Client: The target is human tyrosine-protein phosphatase non-receptor type 20 (PTPN20): IMQEFMALELKNLPGEFNSGNQPSNREKNRYRDILPYDSTRVPLGKSKDYINASYIRIVNCGEEYFYIATQGPLLSTIDDFWQMVLENNSNVIAMITREIEGGIIKCYHYWPISLKKPLELKHFRVFLENYQILQYFIIRMFQVVEKSTGTSHSVKQLQFTKWPDHGTPASADSFIKYIRYARKSHLTGPMVVHCSAGIGRTGVFLCVDVVFCAIVKNCSFNIMDIVAQMREQRSGMVQTKEQYHFCYDIVLEV

The starting nanobody is: QVQLQESGGGLVQPGGSLRLSCAASGFTFSSYYMSWVRQAPGEGREWVSSISSSGSTIYYADSVKGRFTIARDNVKNTLYLLMDSLKSDDTAVYYCAKEGSYTEDSYPDYFDYWGQGTQVTVSS

The predicted pose of the binder on its target:
Amino acid sequence: IMQEFMALELKNLPGEFNSGNQPSNREKNRYRDILPYDSTRVPLGKSKDYINASYIRIVNCGEEYFYIATQGPLLSTIDDFWQMVLENNSNVIAMITREIEGGIIKCYHYWPISLKKPLELKHFRVFLENYQILQYFIIRMFQVVEKSTGTSHSVKQLQFTKWPDHGTPASADSFIKYIRYARKSHLTGPMVVHCSAGIGRTGVFLCVDVVFCAIVKNCSFNIMDIVAQMREQRSGMVQTKEQYHFCYDIVLEV
Amino acid sequence: QVQLQESGGGLVQPGGSLRLSCAASGFTFSSYYMSWVRQAPGEGREWVSSISSSGSTIYYADSVKGRFTIARDNVKNTLYLLMDSLKSDDTAVYYCAKEGSYTEDSYPDYFDYWGQGTQVTVSS
Repeated sequence: IMQEFMALELKNLPGEFNSGNQPSNREKNRYRDILPYDSTRVPLGKSKDYINASYIRIVNCGEEYFYIATQGPLLSTIDDFWQMVLENNSNVIAMITREIEGGIIKCYHYWPISLKKPLELKHFRVFLENYQILQYFIIRMFQVVEKSTGTSHSVKQLQFTKWPDHGTPASADSFIKYIRYARKSHLTGPMVVHCSAGIGRTGVFLCVDVVFCAIVKNCSFNIMDIVAQMREQRSGMVQTKEQYHFCYDIVLEV
Repeated sequence: QVQLQESGGGLVQPGGSLRLSCAASGFTFSSYYMSWVRQAPGEGREWVSSISSSGSTIYYADSVKGRFTIARDNVKNTLYLLMDSLKSDDTAVYYCAKEGSYTEDSYPDYFDYWGQGTQVTVSS
């Protein structure tokens, strides 16, 4: 396990970060050094505007699993985030962080706070239709209305609330249930998955989701290969050796 | 037919106590996690507590920890919630909920069956 992780860390990957490094895009990145590759970044609109987000396609046993891995939205990028979700027809957002952890802001509160008042965006209005606070995660149902056309889109957000401030969850069972529920909720477009930076916890989610799908289909899988595929499309996916080991721990528990 | 029937709600003063019960039938009660979920007027549903099938593992929401006690009786197929030190914020309809089966056709929700609920009102 450790040797595999170190081989992934030492692998040279060709890729450029020109869009994310432009001075005009500096304020759109939560972390200066965590950027999407130019080749896989998610473009916004016809002008292909910048958001810190990457398309991720993972192939296993002839099946392709499609995701958007992204940072936790900033106040300045909330409109961009919802535009990305809608333009890609995504119906599931998996949020693997609390807004504040250990006194540090990890993600801005990018959704409407109450059932009574929608979030007003430049081109959209986001309504909180329903929510359920569960033991390990919060389910929020949103209706997003495009102002120009009046068309509406349903989006389910699943916020995992029990990831510890340091390390990985002590019990894999809660995270397993969360991922399975997210997969069952998926209907359209890539799953949008984020934590704070969009590489650590996000990488674990994608890896485990692919492994679970492989197990259901009685197919082989290789965690090192899955993580290698992700890292080719967004730099540093599965950020720490503890997170990499946790991917294996989950598989052993299943 | 899965059926969950809550009882034991009522009006109580702040600091008071109540004991809620949930009678379960139509499934193998001892095989499933059971939960209490509450909903205050105009709010979404809030998870309160869960108990494992055997009763050996228990979870509480931070808002009720130290004040509420969940229990189950697998012989009587009954889930309990003992509520002490009640506050006005505890005013809600309390539902008994069954964790969904991973092998059945699933609903989009995490819990597949709910009771009708029992009203708890905490007011001075």

Consultant: All structures and binding changes here are computed predictions, not laboratory measurements.

Client: Numbering each chain sequentially, what does E104L in the binder's CDR3 do?

Consultant: The predicted effect is neutral. With either glutamate or leucine, the binder has no reliable placement on the target. The starting design remains the template, the running best on which each trial builds.

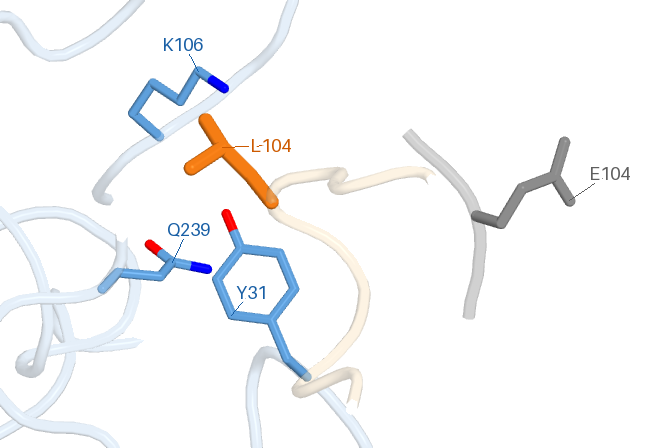
E104L near target Y31, K106 and Q239, with the old side chain gray, the new one orange and target residues blue. In every panel, a dashed line is a polar contact in that particular model; the description keeps to bonds found in a majority of the models.

Client: What about Y33A in CDR1 with E104F?

Consultant: Again the predicted effect is neutral. Removing one aromatic ring and adding another leaves the placement uncertain, so neither mutation is kept.

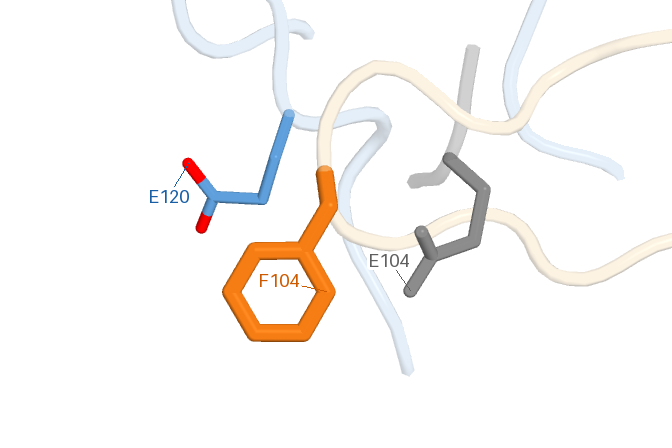
E104F with target E120.

Client: And Y102W with Y113S, both in CDR3?

Consultant: This pair is predicted to be neutral too. There is still no dependable interface to interpret, and the template stays.

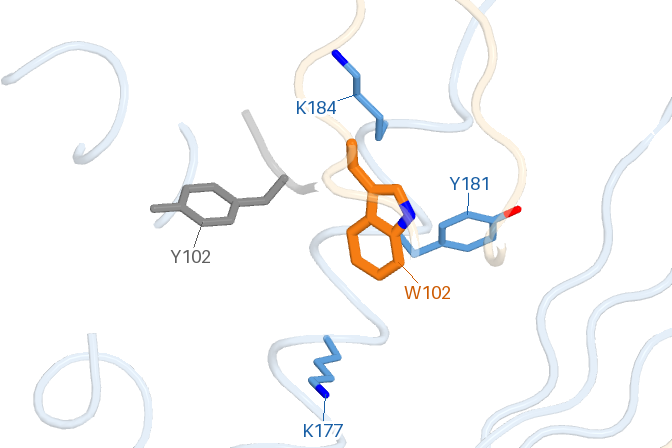
Y102W with target K177, Y181 and K184.

Client: How do Y33R, S56G in CDR2 and D105Y in CDR3 fare?

Consultant: Their predicted effect is neutral. Changing all three loops leaves the docking unresolved, and none is retained.

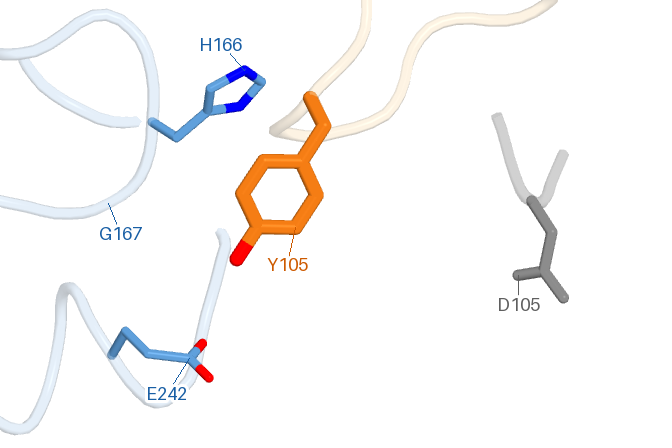
D105Y with target H166, G167 and E242.

Client: What does Y59D in CDR2 do?

Consultant: It has a large positive predicted effect and gives a new template. The binder now takes a defined position, with D59 hydrogen bonding to and resting against target Q135. A short carboxylate plausibly suits that glutamine's amide better than a bulky ring does.

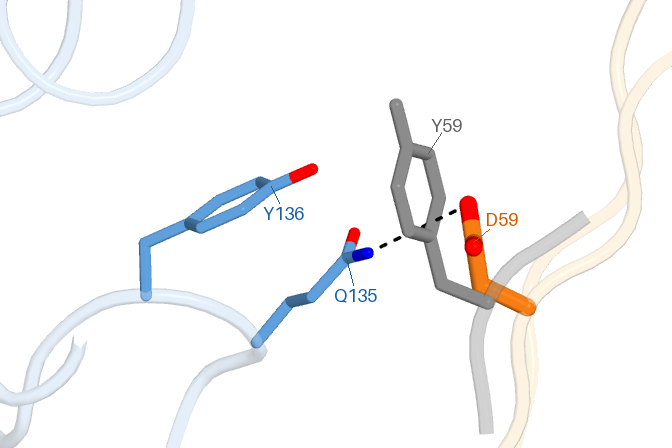
Y59D with target Q135 and Y136.

Client: On that template, what about Y33R with E104S?

Consultant: The predicted effect is strongly positive, and both carry forward. Neither old residue has a consistent contact. R33 now hydrogen bonds to target Q135, despite lying near the like charge of target K177, and S104 makes a backbone hydrogen bond with target K184. Either mutation, or both, could account for the gain.

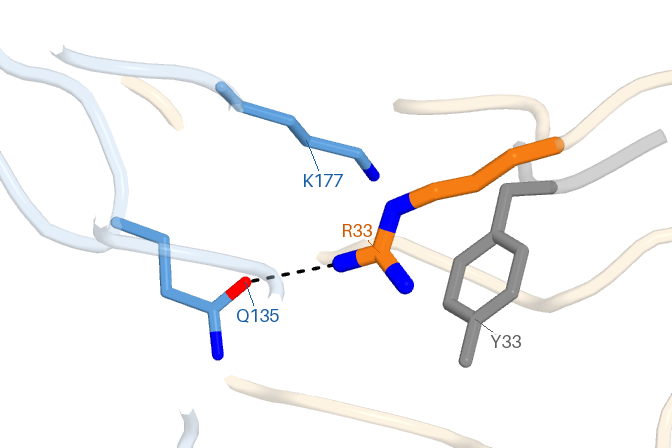
Y33R with target Q135 and K177.

Client: The next trial combines S56G, T57S and I58T in CDR2 with S104F and Y113S.

Consultant: The predicted effect is slightly positive, so all join the template. F104 trades the backbone bond with target K184 for one with R180, and lies against target R180, F212, I215, V216 and V254, a largely hydrophobic patch suited to a ring. The other mutated positions make no lasting contact.

The binder also shifts: its E46 meets target I133 and its Y107 meets target K177 and R180, while its Y110 leaves target Y181. Covering the patch may help, but this trial doesn't isolate it.

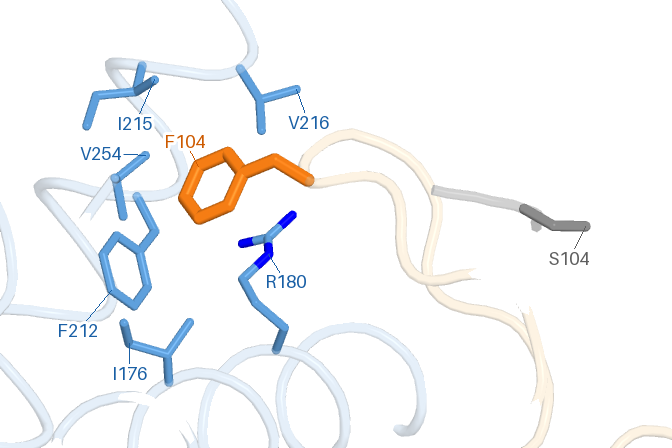
S104F with target I176, R180, F212, I215, V216 and V254.

Client: What about Y102W, F104L and Y110W, all in CDR3?

Consultant: Together they are predicted to be neutral, leaving the template unchanged. W102 moves from target R180 to I176 and K177. L104 keeps the patch except V216, and W110 adds target Y136 and K177 to L134 and F137. Binder E99 gains a salt bridge with target K177, but binder Y107 loses packing there and on R180, perhaps cancelling the gains.

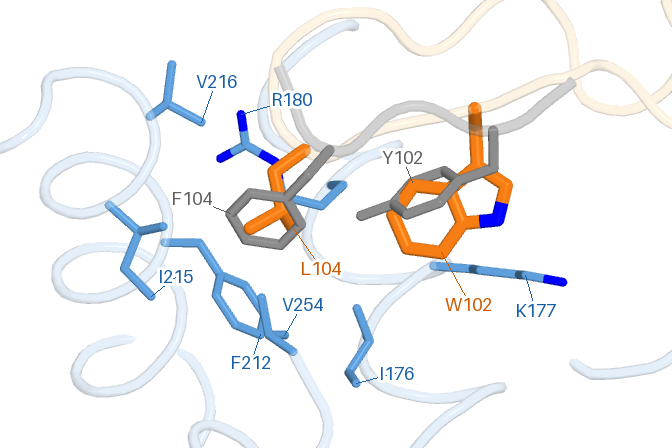
F104L and Y102W with target I176, K177, R180, F212, I215, V216 and V254.

Client: And D59S, F104L and Y110V?

Consultant: The predicted effect is neutral, so none is kept. S59 preserves the hydrogen bond to target Q135, L104 still reaches target F212, I215 and V254, and V110 still meets target L134 and F137. Smaller side chains apparently suffice for these roles.

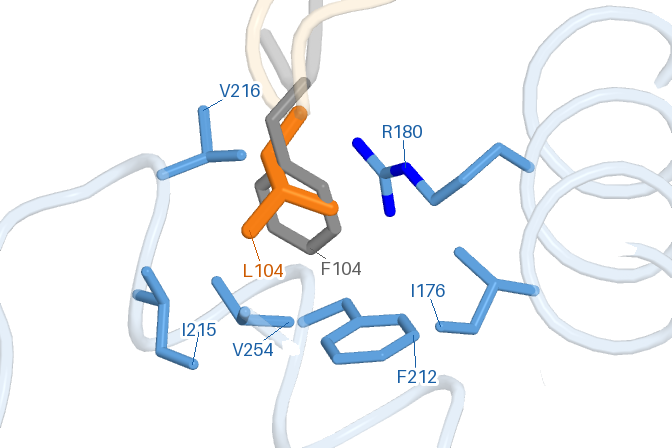
F104L with target I176, R180, F212, I215, V216 and V254.

Client: What happens with R33Q, Y107W and Y110S?

Consultant: A large negative effect is predicted, and the template stands. Q33 only grazes target Q135, losing arginine's hydrogen bond. W107 keeps target K177 but loses R180, Y181 and K184, while S110 gives up target L134 and F137. Binder F104 also slips off target F212 and V254. With so much disturbed, no single mutation can be blamed.

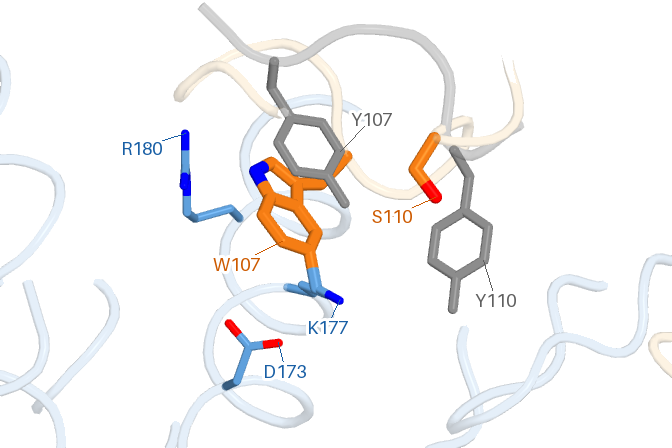
Y107W and Y110S with target D173, K177 and R180.

Client: How about S50G in CDR2 with Y102W?

Consultant: This comes out neutral in the predictions and is set aside. G50 loses a faint touch on target Q135, and W102 again exchanges target R180 for I176 and K177. Binder Y107 gains a hydrogen bond to target R180 but loses packing on K177 and Y181, which looks like an even trade.

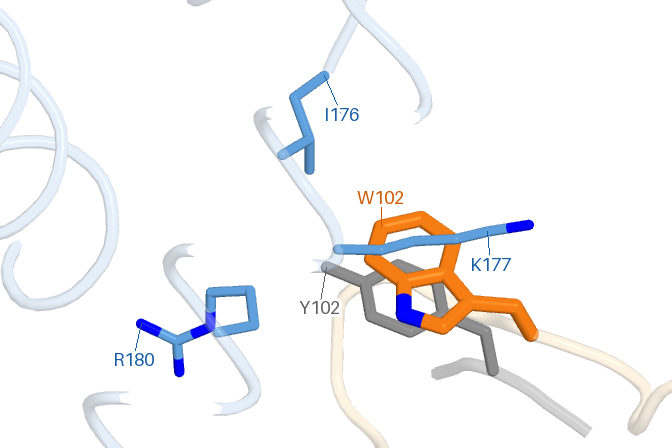
Y102W with target I176, K177 and R180.

Client: What if Y102W and F104L come with S106Y?

Consultant: The predicted effect is positive, making this the template. W102 lies against target K177 instead of R180, and L104 keeps phenylalanine's contacts except target V216. Position 106 has no stable partner before or after, so the contacts don't explain the gain.

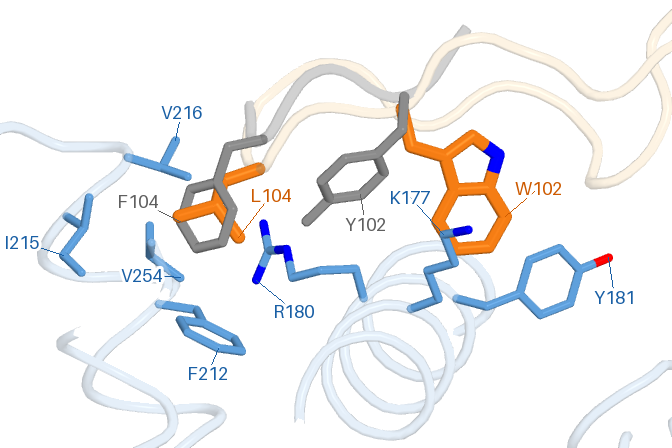
F104L and Y102W with target K177, R180, Y181, F212, I215, V216 and V254.

Client: Next is S52R in CDR2, with S101D and Y106S in CDR3.

Consultant: Here the predicted effect is negative, so they are dropped. S106 gains a backbone hydrogen bond with target R180, but binder L104 loses target F212. Positions 52 and 101 remain without a regular partner. Their new charges might disturb the loops, though the trial cannot establish that.

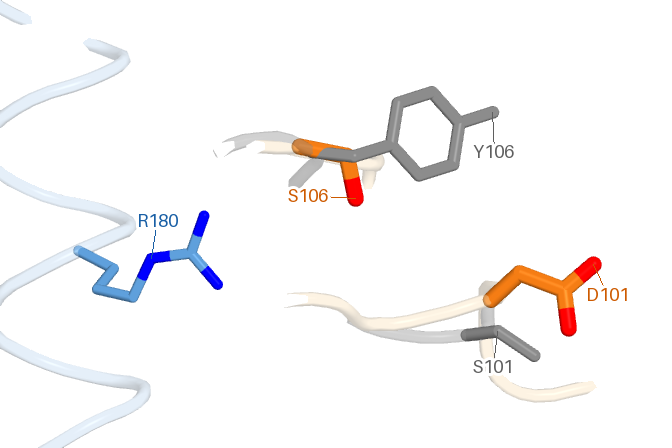
Y106S and S101D with target R180.

Client: And S50G, S101R and Y106S?

Consultant: Their predicted effect is neutral, and the template holds. None of the new residues engages the target consistently. Binder W102 picks up target R180 as binder L104 trades packing there for target V216, and binder D59 loses its packing on target Q135.

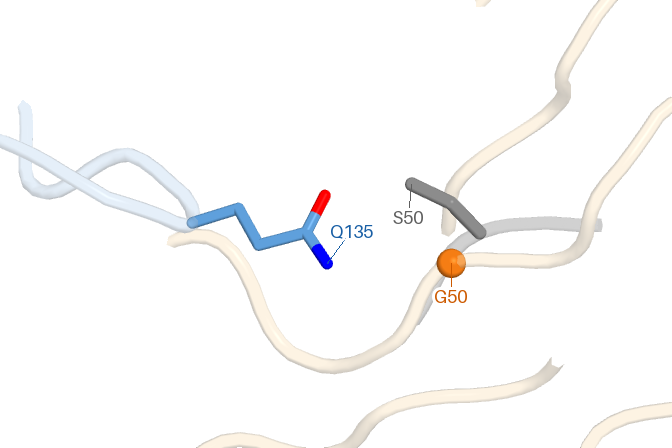
S50G with target Q135.

Client: What about S50G and Y106S with Y107F?

Consultant: Neutral again in the predictions, so nothing carries forward. Y107 rests on target R180 and K184, with a backbone hydrogen bond to K184, whereas F107 lies against target K177 and Y181. The tyrosine hydroxyl appears dispensable.

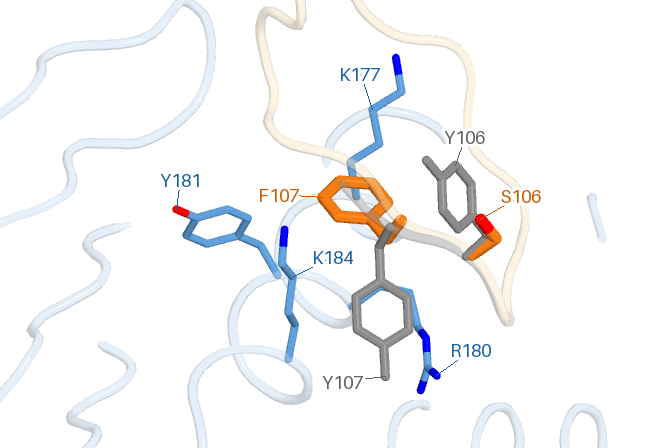
Y107F and Y106S with target K177, R180, Y181 and K184.

Client: How do Y106E and D109E in CDR3 fare?

Consultant: The predicted effect is neutral, and neither is adopted. E109 keeps aspartate's salt bridge with target K184, suggesting that either length of acid serves. Position 106 still finds no partner.

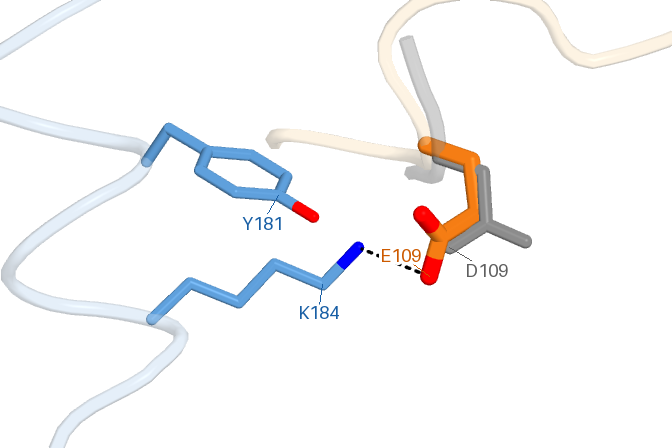
D109E with target Y181 and K184.

Client: Suppose S50G, Y106S and Y107F come with D105Y?

Consultant: A slight positive effect is predicted, and all four enter the template. Y105 touches target V216 as aspartate does, F107 keeps tyrosine's contacts with target R180 and K184, and G50 and S106 make no firm contact. Since the other three are neutral together, D105Y seems to tip the balance, plausibly because a ring suits valine better than a charge does.

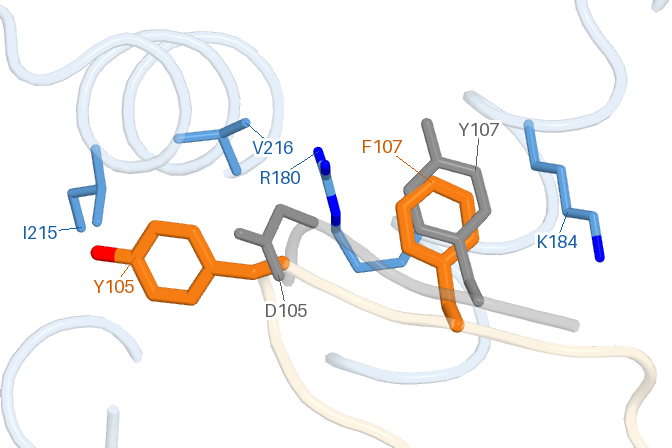
Y107F and D105Y with target R180, K184, I215 and V216.

Client: What do S101R, F107L and Y110W do?

Consultant: Their predicted effect is negative, so the template stays. R101 finds no partner, L107 preserves phenylalanine's contacts, and W110 adds target Y136 and K177. However, binder E99 loses its salt bridge with target K177, and binder R45 and L104 lose backbone bonds with target Y131 and R180, respectively. Tryptophan may crowd this interface, though it appears in an earlier neutral trial, so any cost seems to depend on its neighbors.

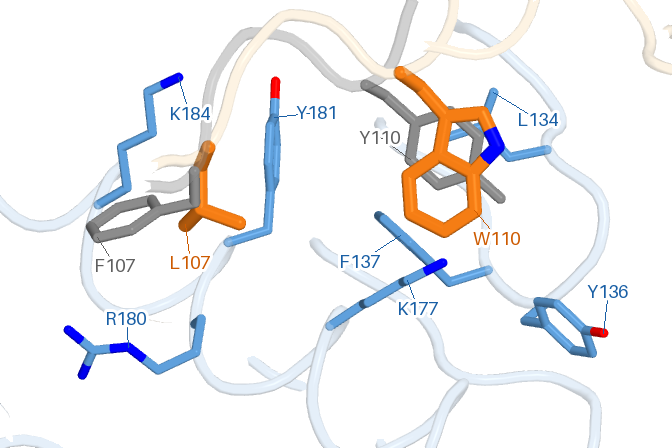
Y110W and F107L with target L134, Y136, F137, K177, R180, Y181 and K184.

Client: And G100A, S106D and F107L in CDR3?

Consultant: The predicted effect is slightly positive, and all are kept. L107 adds target Y181 to R180 and K184, while A100 and D106 make no sustained contact. Binder Y110 gains target K177, and binder F111 loses target L134. Leucine may fit more snugly, or alanine may stiffen the loop, but their contributions can't be separated.

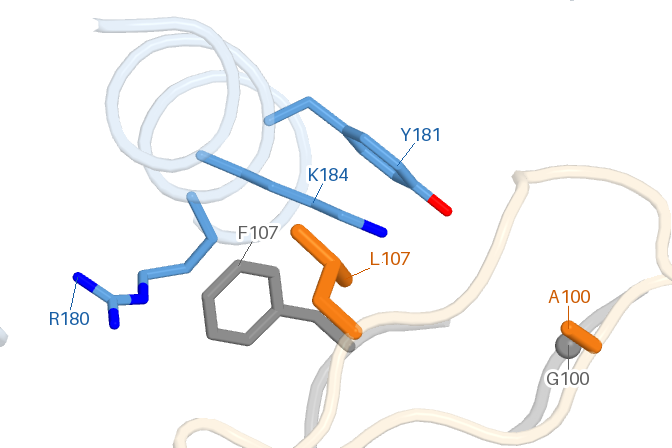
F107L and G100A with target R180, Y181 and K184.

Client: Which design is best overall?

Consultant: That latest template, which has a confidently modelled interface and is predicted to be far better than the start: QVQLQESGGGLVQPGGSLRLSCAASGFTFSSYRMSWVRQAPGEGREWVSGISSSGGSTDYADSVKGRFTIARDNVKNTLYLLMDSLKSDDTAVYYCAKEASWTLYDLPDYFDSWGQGTQVTVSS

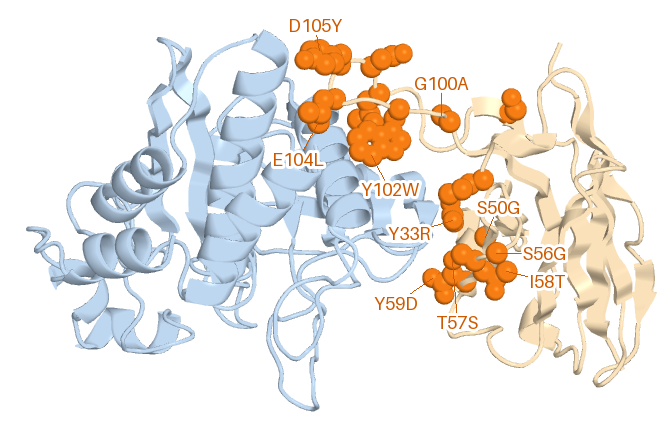
The final complex, with the target pale blue, the binder pale orange and side chains that differ from the start as orange spheres.

Client: So what does this target want from a binder?

Consultant: The predictions favor hydrogen bonds to target Q135, from arginine at binder position 33 and a small polar residue, aspartate or serine, at 59. Alongside, binder framework residues R45 and W47 pair with the target backbone at Y131 and I133.

In CDR3, they favor leucine or phenylalanine at 104 for the hydrophobic patch around target F212 and V254, although neither establishes a placement in the starting design. Tyrosine suits 105 beside target V216, and leucine, phenylalanine or tyrosine at 107 can lie along target R180, Y181 and K184. Position 110 appears to need nonpolar surface for target L134 and F137, while binder E99 and W102 meet target K177 with an opposite charge and a broad ring.

The warnings come from combined mutations, so they are less certain. The predictions disfavor giving up R33 while putting tryptophan at 107 and serine at 110, and adding charge or bulk where it costs L104 its contacts or E99 its salt bridge.